# Fitting a helical minibinder to a bacterial hemoglobin

The target is a hemoglobin from Actinomycetota. Its binding site spans a helical surface, a neighbouring loop and the C-terminal tail.

Target sequence: MSDPTIYEFIGGGDTLRGLAEAHYRRCTTDPVLRQVFGTEPRPEHAVHLADWLGEVFGGPATYTEKHGGHEALLLHHAGKHITEDQRAAFVRAFAEAADEVGVPGDEHLRARLTSYLEWGTAIAKDVSQATPADISSTDPVPKWGWDEKDSPA

The starting binder has 88 residues and two helices: MSLTESEERELRSKIYFRIKPALHMILIRARGRYKRFSEELKRLEKQPSSGENEEEIEIIEEILEILAALIEKAKKLIEEVERLEAED

Modelled complex:
Amino acid sequence: MSDPTIYEFIGGGDTLRGLAEAHYRRCTTDPVLRQVFGTEPRPEHAVHLADWLGEVFGGPATYTEKHGGHEALLLHHAGKHITEDQRAAFVRAFAEAADEVGVPGDEHLRARLTSYLEWGTAIAKDVSQATPADISSTDPVPKWGWDEKDSPA
Amino acid sequence: MSLTESEERELRSKIYFRIKPALHMILIRARGRYKRFSEELKRLEKQPSSGENEEEIEIIEEILEILAALIEKAKKLIEEVERLEAED
């Protein structure tokens, strides 16, 4: 029996949907984050984030199969001009959402979740400064495990 | 007082954590620009030949050479960082 993935340990897709929904509510109400997420809520956002995080943490390849994969995620961010304050608020809101929905308080788990969010949002922030025409990727969705060696390029 | 093996490994991991996303950002942007200029080159090559077209084509070809070299260098650096990371 192999060790569980982060996806399996955290509670799989149901947990991630709850987490993504709690996070999205914060994104649409927080004064800093609503500048990026606007006044027009997109209910599919939470589903897409949950599917993305699920794939990242070792779950099914749903984002690749249904939502256009890595390049589509990058292109979604292009042109949004995300600021550092907005990036940091996004990461803090994620941690608060995890507390709200009862994600296990295991320090190693929480450190790995934060590590991914910091890494992923740094790239999203950079991509957001570019037009769609300047963005391309043939890479798979990044995979994130329990150890730093499990982190993708 | 020197660092233990464990402390050195942890420090190297933090360094790799910073370098890898920077290289990935470079690669994403370079590939995007390469694709865009490749499409522009194809569009120009479909037009009738002219002195102006030939000058634009030459410039774009030079840009593509620069971008291709950048892409290859970034890929090699990512591989090297991954190799060093695996040695830990």

Every structure and binding outcome here comes from computation, not experiment. Each step mutates the best design so far, the parent. Mutated residues belong to the binder, and the partners they touch belong to the target.

## The loop, the tail and the helical surface

We begin with Ile28 to Gln and Arg29 to Lys. Ile28 rests against Leu74 and Ile135 and shares a backbone hydrogen bond with Ser136, while Arg29 forms a salt bridge with Asp126. Is predicted binding more or less avid? Far less, and no reliable pose emerges. A polar amide probably suits the greasy pocket poorly, though Lys29 may contribute.

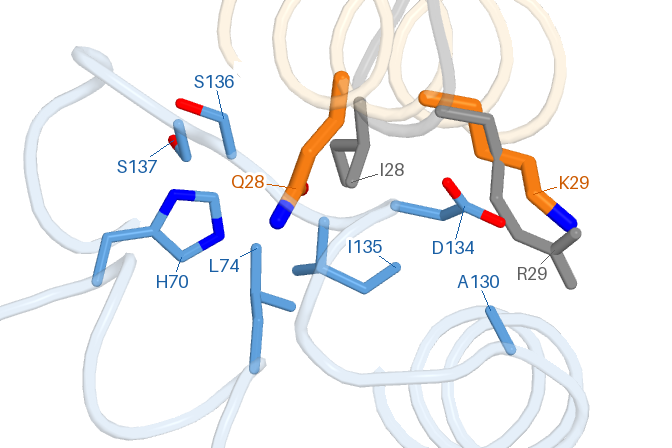
Ile28 to Gln and Arg29 to Lys overlaid on the parent's pose near Leu74 and Ile135, with old side chains gray, new ones orange and target residues blue. Each close-up shows one of several predicted models, with close polar atoms joined by dashes; the text follows the consensus of the predictions, so the two can differ.

Next come Ser13 to Ala and Glu82 to Gln. Ser13 grazes Glu148, and Glu82 lies against Ala153. Does the variant lose predicted affinity? No, it gains, and becomes the parent. Ala13 makes no lasting contact, while Gln82 hydrogen-bonds to the Ser151 backbone. A neutral amide may suit the acidic tail better than a carboxylate.

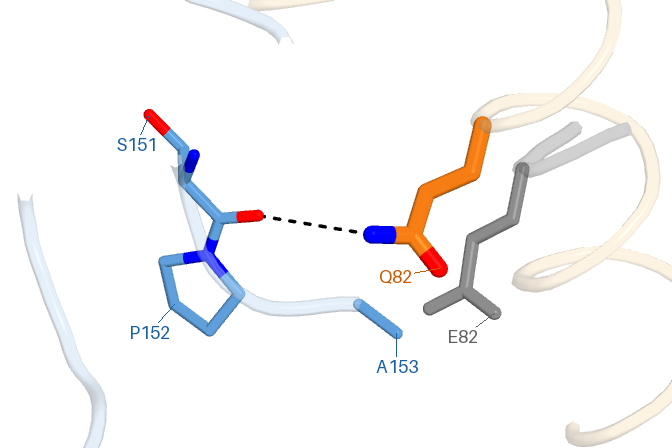
Glu82 to Gln beside Ser151, Pro152 and Ala153.

Pro21 sits on Trp119 and Ile123, and Met25 on Ala122, Ile123 and Asp126. Do Pro21 to Leu and Met25 to Ile do anything to modelled binding? Yes, they strengthen it greatly, and both are kept. Leu21 covers Trp119, Ala122 and Ile123, while Ile25 touches only Asp126. Leucine likely fills this hydrophobic patch better, and removing proline may steady the helix, though neither mutation is tried alone.

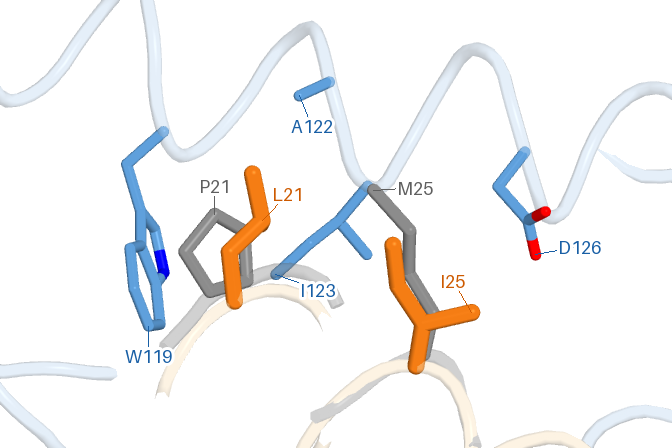
Pro21 to Leu and Met25 to Ile against Trp119, Ala122, Ile123 and Asp126.

Now take Lys20 to Arg and Arg29 to Phe. Lys20 leans on Trp119 and Ala153, and Arg29 pairs with Asp126. Should we expect more or less avid binding? About equal, so the parent stays. Arg20 keeps Trp119 and bridges to Glu148, while Phe29 nestles against Val127, Ala130 and Ile135. These contacts may offset the lost Asp126 bridge.

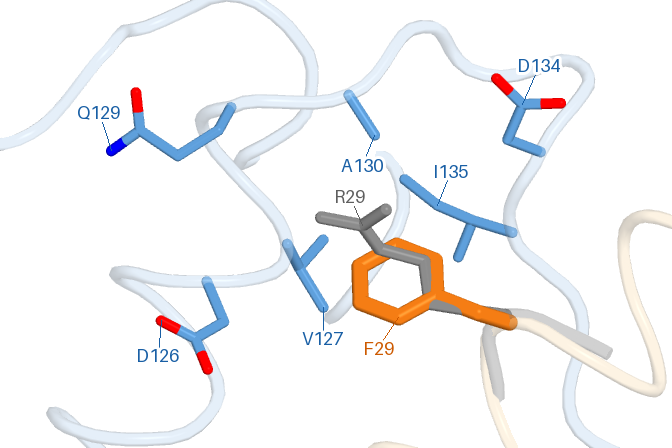
Arg29 to Phe near Asp126, Val127, Ala130 and Ile135.

Phe17 lies against Trp119 and Trp144, and Leu27 skims Ser136. Do Phe17 to Ser and Leu27 to Met cost predicted affinity? Yes, affinity falls. Neither new residue holds a contact, and the binder's Lys20 and Leu21 slip off Trp119. The aromatic ring probably anchors this region.

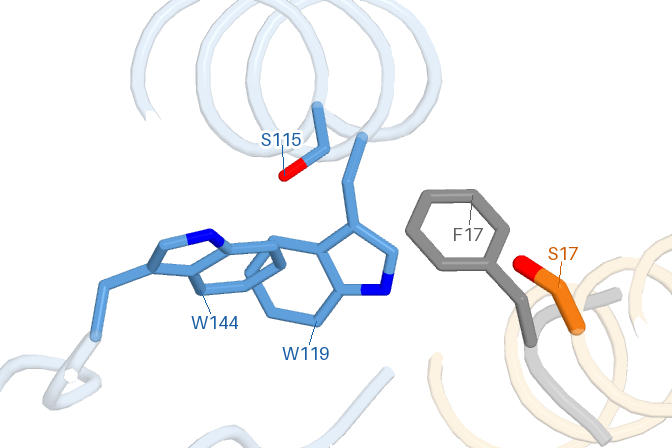
Phe17 to Ser near Ser115, Trp119 and Trp144.

## Along the loop and back to Trp119

The next step makes Leu27 to Tyr and Gly32 to Glu. Leu27 just reaches Ser136, and Gly32 brushes the loop from Ala133 to Ser136. Does modelled binding change? Yes, it weakens sharply, leaving no trustworthy pose. Glutamate may crowd the loop and repel Asp134, but the bulky tyrosine could also interfere.

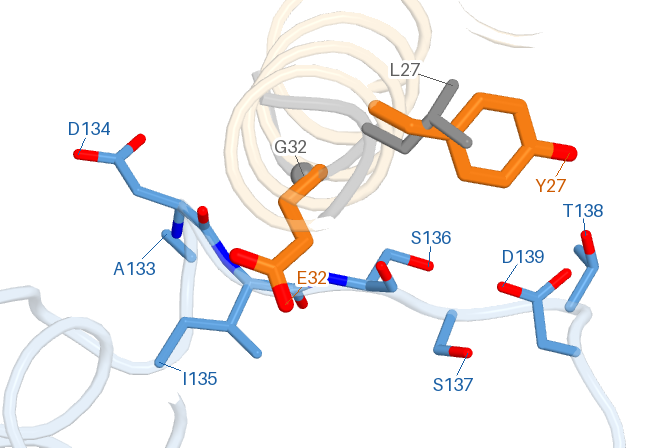
Gly32 to Glu and Leu27 to Tyr overlaid on the parent's pose beside Ala133 through Asp139.

Consider Arg29 to Gln, at the Asp126 bridge, with Gly32 to Asp, at the light loop contact. Is the computed binding more or less avid? Much less, and the binder cannot be placed with confidence. Since an earlier variant copes without Arg29, suspicion falls more on Asp32.

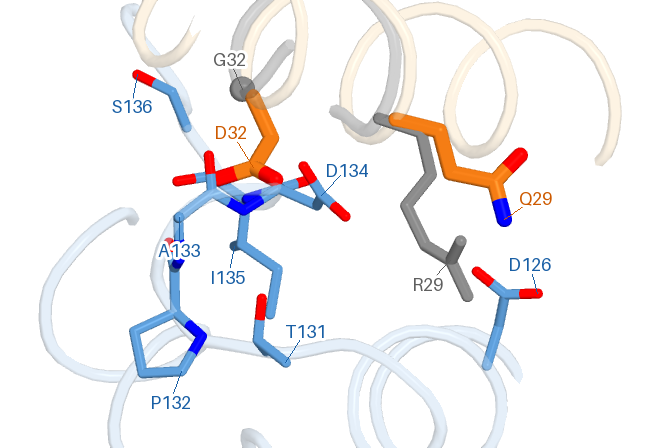
Arg29 to Gln and Gly32 to Asp overlaid on the parent's pose near Asp126, Asp134 and Ile135.

Ile28 sits between Leu74 and Ile135, and Arg36 touches Ala133 and pairs with Asp134. Do Ile28 to Asn and Arg36 to Phe lose predicted affinity? Yes, a great deal, with no dependable pose. The variant gives up both a hydrophobic anchor and a complementary charge, and either could explain it.

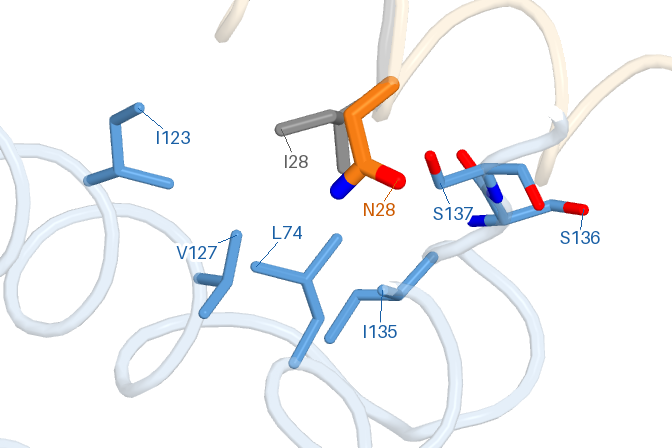
Ile28 to Asn overlaid on the parent's pose near Leu74, Val127 and Ile135.

Leu21 spans Trp119, Ala122 and Ile123, and Ile25 meets Asp126. Do Leu21 to Ala and Ile25 to Thr affect modelled binding? Yes, they weaken it greatly. Ala21 hardly reaches Trp119 and Ile123, and the binder's Lys20 leaves Trp119. Thr25 hydrogen-bonds to Asp126, which apparently cannot replace the lost hydrophobic packing.

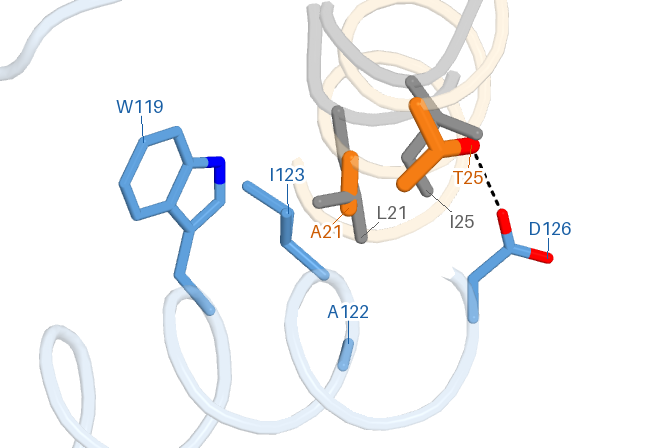
Leu21 to Ala and Ile25 to Thr facing Trp119, Ala122, Ile123 and Asp126.

## The flanks of the loop

Arg31 touches Ser136 and bridges to Asp139, while Gln82 rests on Ala153. With Arg31 to Gln and Gln82 to Tyr, is predicted binding more or less avid? Less. Gln31 trades the bridge for a hydrogen bond to the Ser136 backbone, and Tyr82 lies on Pro152 and Ala153, bonding to the Pro152 backbone. These contacts alone do not explain the decline.

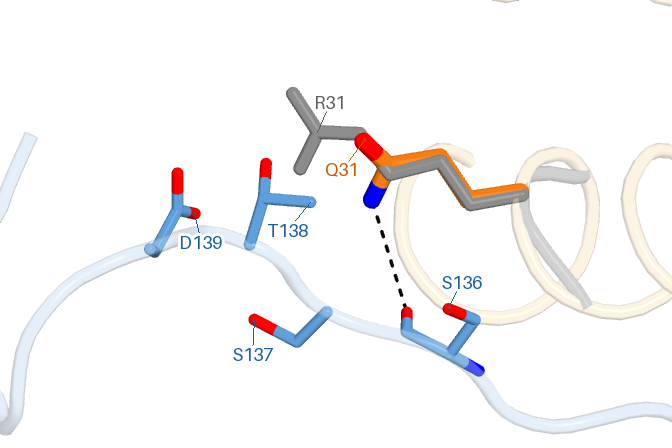
Arg31 to Gln beside Ser136 and Asp139.

Then come Arg33 to Asp and Arg36 to Tyr. Arg33 brushes Ala133 and Asp134, and Arg36 pairs with Asp134. Is affinity expected to fall? Yes, steeply, and no credible pose remains. Removing these positive charges and adding an acid near Asp134 probably turns attraction into repulsion.

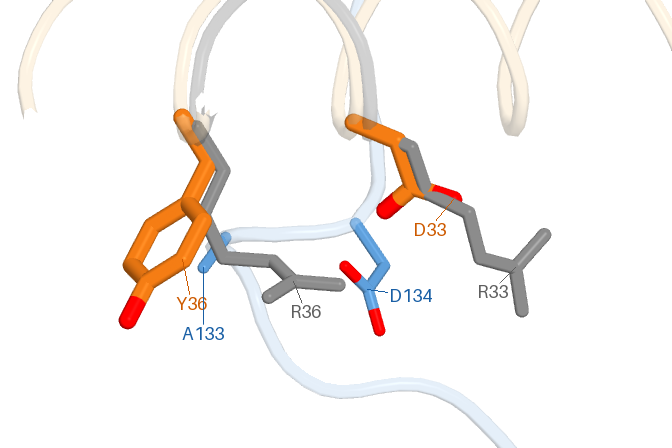
Arg36 to Tyr and Arg33 to Asp overlaid on the parent's pose near Ala133 and Asp134.

Arg31 to Gln again alters the partner of Asp139, now with Glu87 to Ala, at a position with no regular target contact. Does this do anything to predicted binding? Not really, so the parent stands. Gln31 again bonds to the Ser136 backbone, and Ala87 stays clear. This points to Tyr82 as the likelier cause of the earlier decline with Gln31.

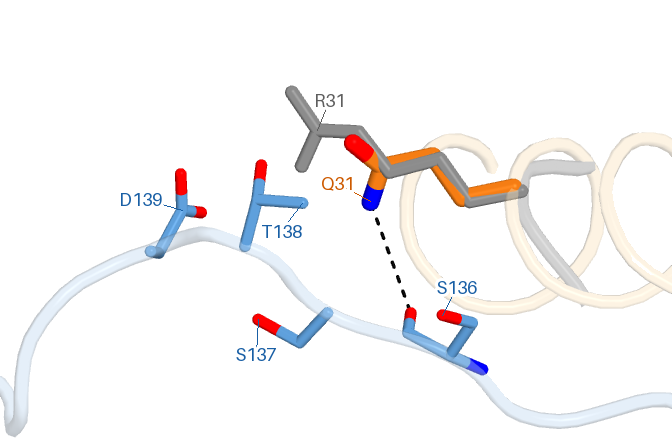
Arg31 to Gln alongside Ser136, Thr138 and Asp139.

Lys20 contacts Trp119 and Ala153, and Gly32 skims the loop. Do Lys20 to Gln and Gly32 to Ile make modelled binding more or less avid? Far less. Gln20 only grazes Pro152. Ile32 presses on Asp134 and Ile135, while the binder's Ile28 loses Leu74, Ile135 and its Ser136 hydrogen bond. The added bulk seems to pry the helix from the loop.

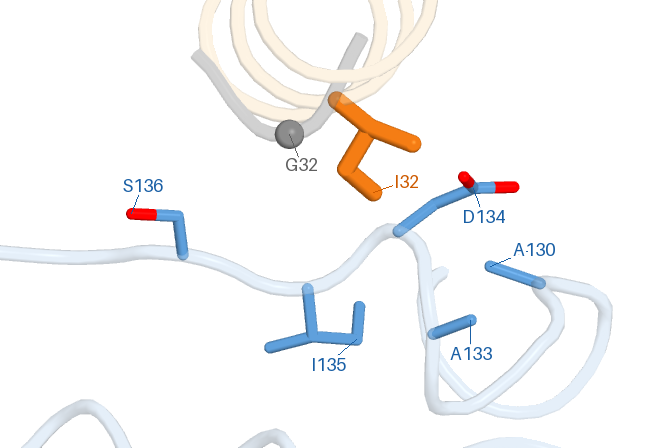
Gly32 to Ile beside Asp134, Ile135 and Ser136.

## The outer surface, the tail and the loop

Ser49, in the binder's own loop, and Lys73, on its second helix, have no lasting target contacts. Do Ser49 to Gly and Lys73 to Glu lose predicted affinity? No, it is preserved, and the parent is unchanged. Both new residues stay off the interface, which likely explains the indifference.

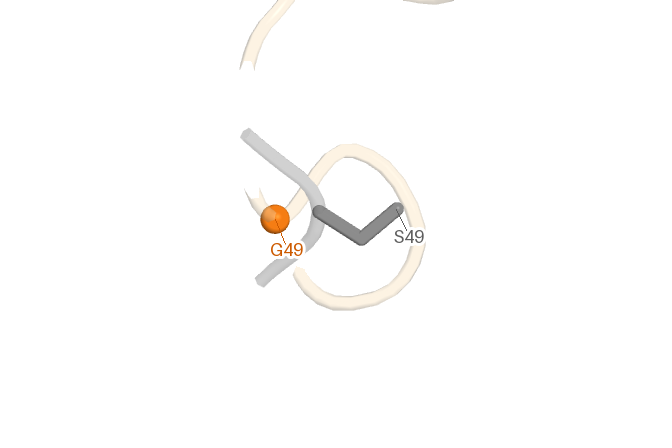
Ser49 to Gly, with no target residue near enough to draw.

Arg31 bridges to Asp139, while Glu62 has no regular partner. Do Arg31 to Glu and Glu62 to Lys alter computed binding? Not really, and neither is kept. Lys62 stays clear, and Glu31 keeps Ser136 and hydrogen-bonds to Thr138. Position 31 seems able to find another polar partner even with its charge reversed.

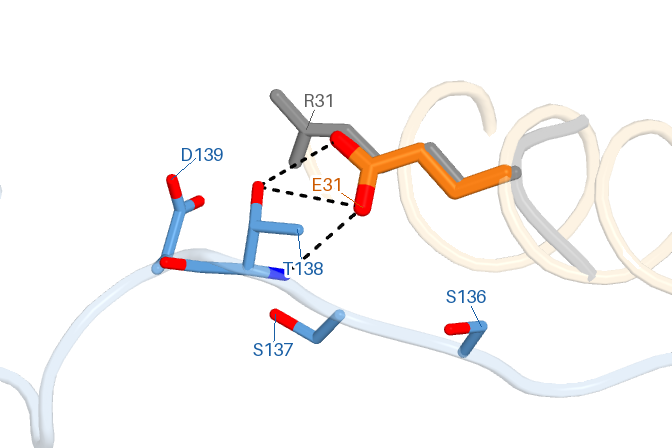
Arg31 to Glu near Ser136, Thr138 and Asp139.

Tyr16 holds no contact, and Glu85 grazes Glu148. With Tyr16 to Arg and Glu85 to Ala, is predicted binding more or less avid? More, and this variant becomes the parent. Arg16 and the binder's Lys20 both bridge to Glu148, and Ala85 settles against it. Adding a positive charge and removing a negative one plausibly both help.

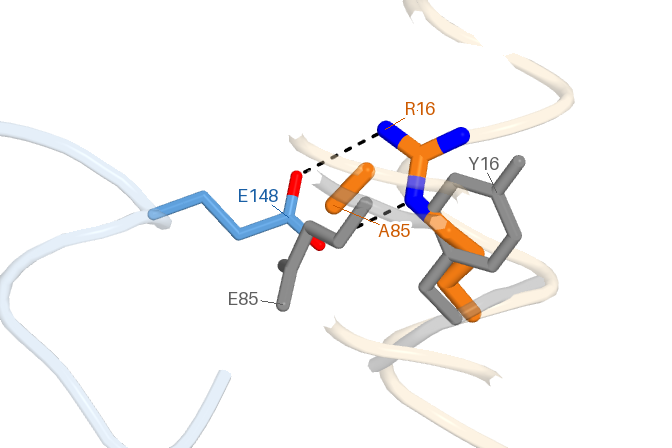
Glu85 to Ala and Tyr16 to Arg around Glu148.

Now try Arg16 to Tyr, at the Glu148 bridge, and Gly32 to Leu, where glycine brushes the loop. Does the variant lose predicted affinity? Yes, heavily, with no convincing pose, so the parent stays. Earlier parents dock well with Tyr16, making crowding by Leu32 the likelier main cause.

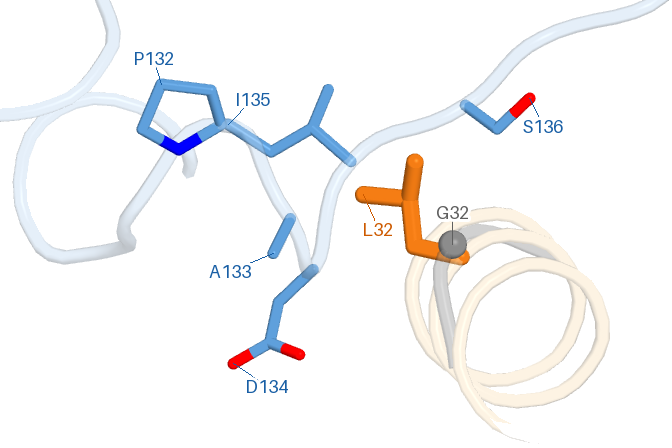
Gly32 to Leu overlaid on the parent's pose beside Pro132 through Ser136.

## What this target wants

The best design carries Ser13 to Ala, Tyr16 to Arg, Pro21 to Leu, Met25 to Ile, Glu82 to Gln and Glu85 to Ala. It has a confidently modelled interface and is predicted to bind far better than the start.

Its sequence is: MSLTESEERELRAKIRFRIKLALHIILIRARGRYKRFSEELKRLEKQPSSGENEEEIEIIEEILEILAALIEKAKKLIEEVQRLAAED

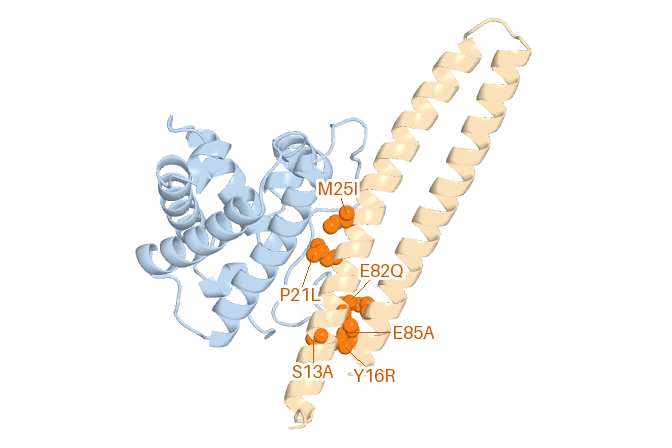
The whole final complex, with the target pale blue, the binder pale orange and side chains that differ from the start as orange spheres.

The predictions favor hydrophobic anchors on the binder's first helix: Phe17 and Leu21 on the target's Trp119 patch, Ile25 alongside, and Ile28 against Leu74 and Ile135. Near the target's Glu148 and tail, they favor positive side chains at binder positions 16 and 20, with neutral Gln82 and small Ala85. Along the target's loop, they favor Gly32 for close approach and Arg36 opposite Asp134. Binder position 29 appears to accept arginine or phenylalanine, and position 31 several polar residues.

Because the mutations come in pairs, these individual roles remain inferences. The predictions argue against shrinking the anchors or making them polar, placing acids near the target's Asp134 or Glu148, and replacing the binder's Gly32 with anything bulky or acidic.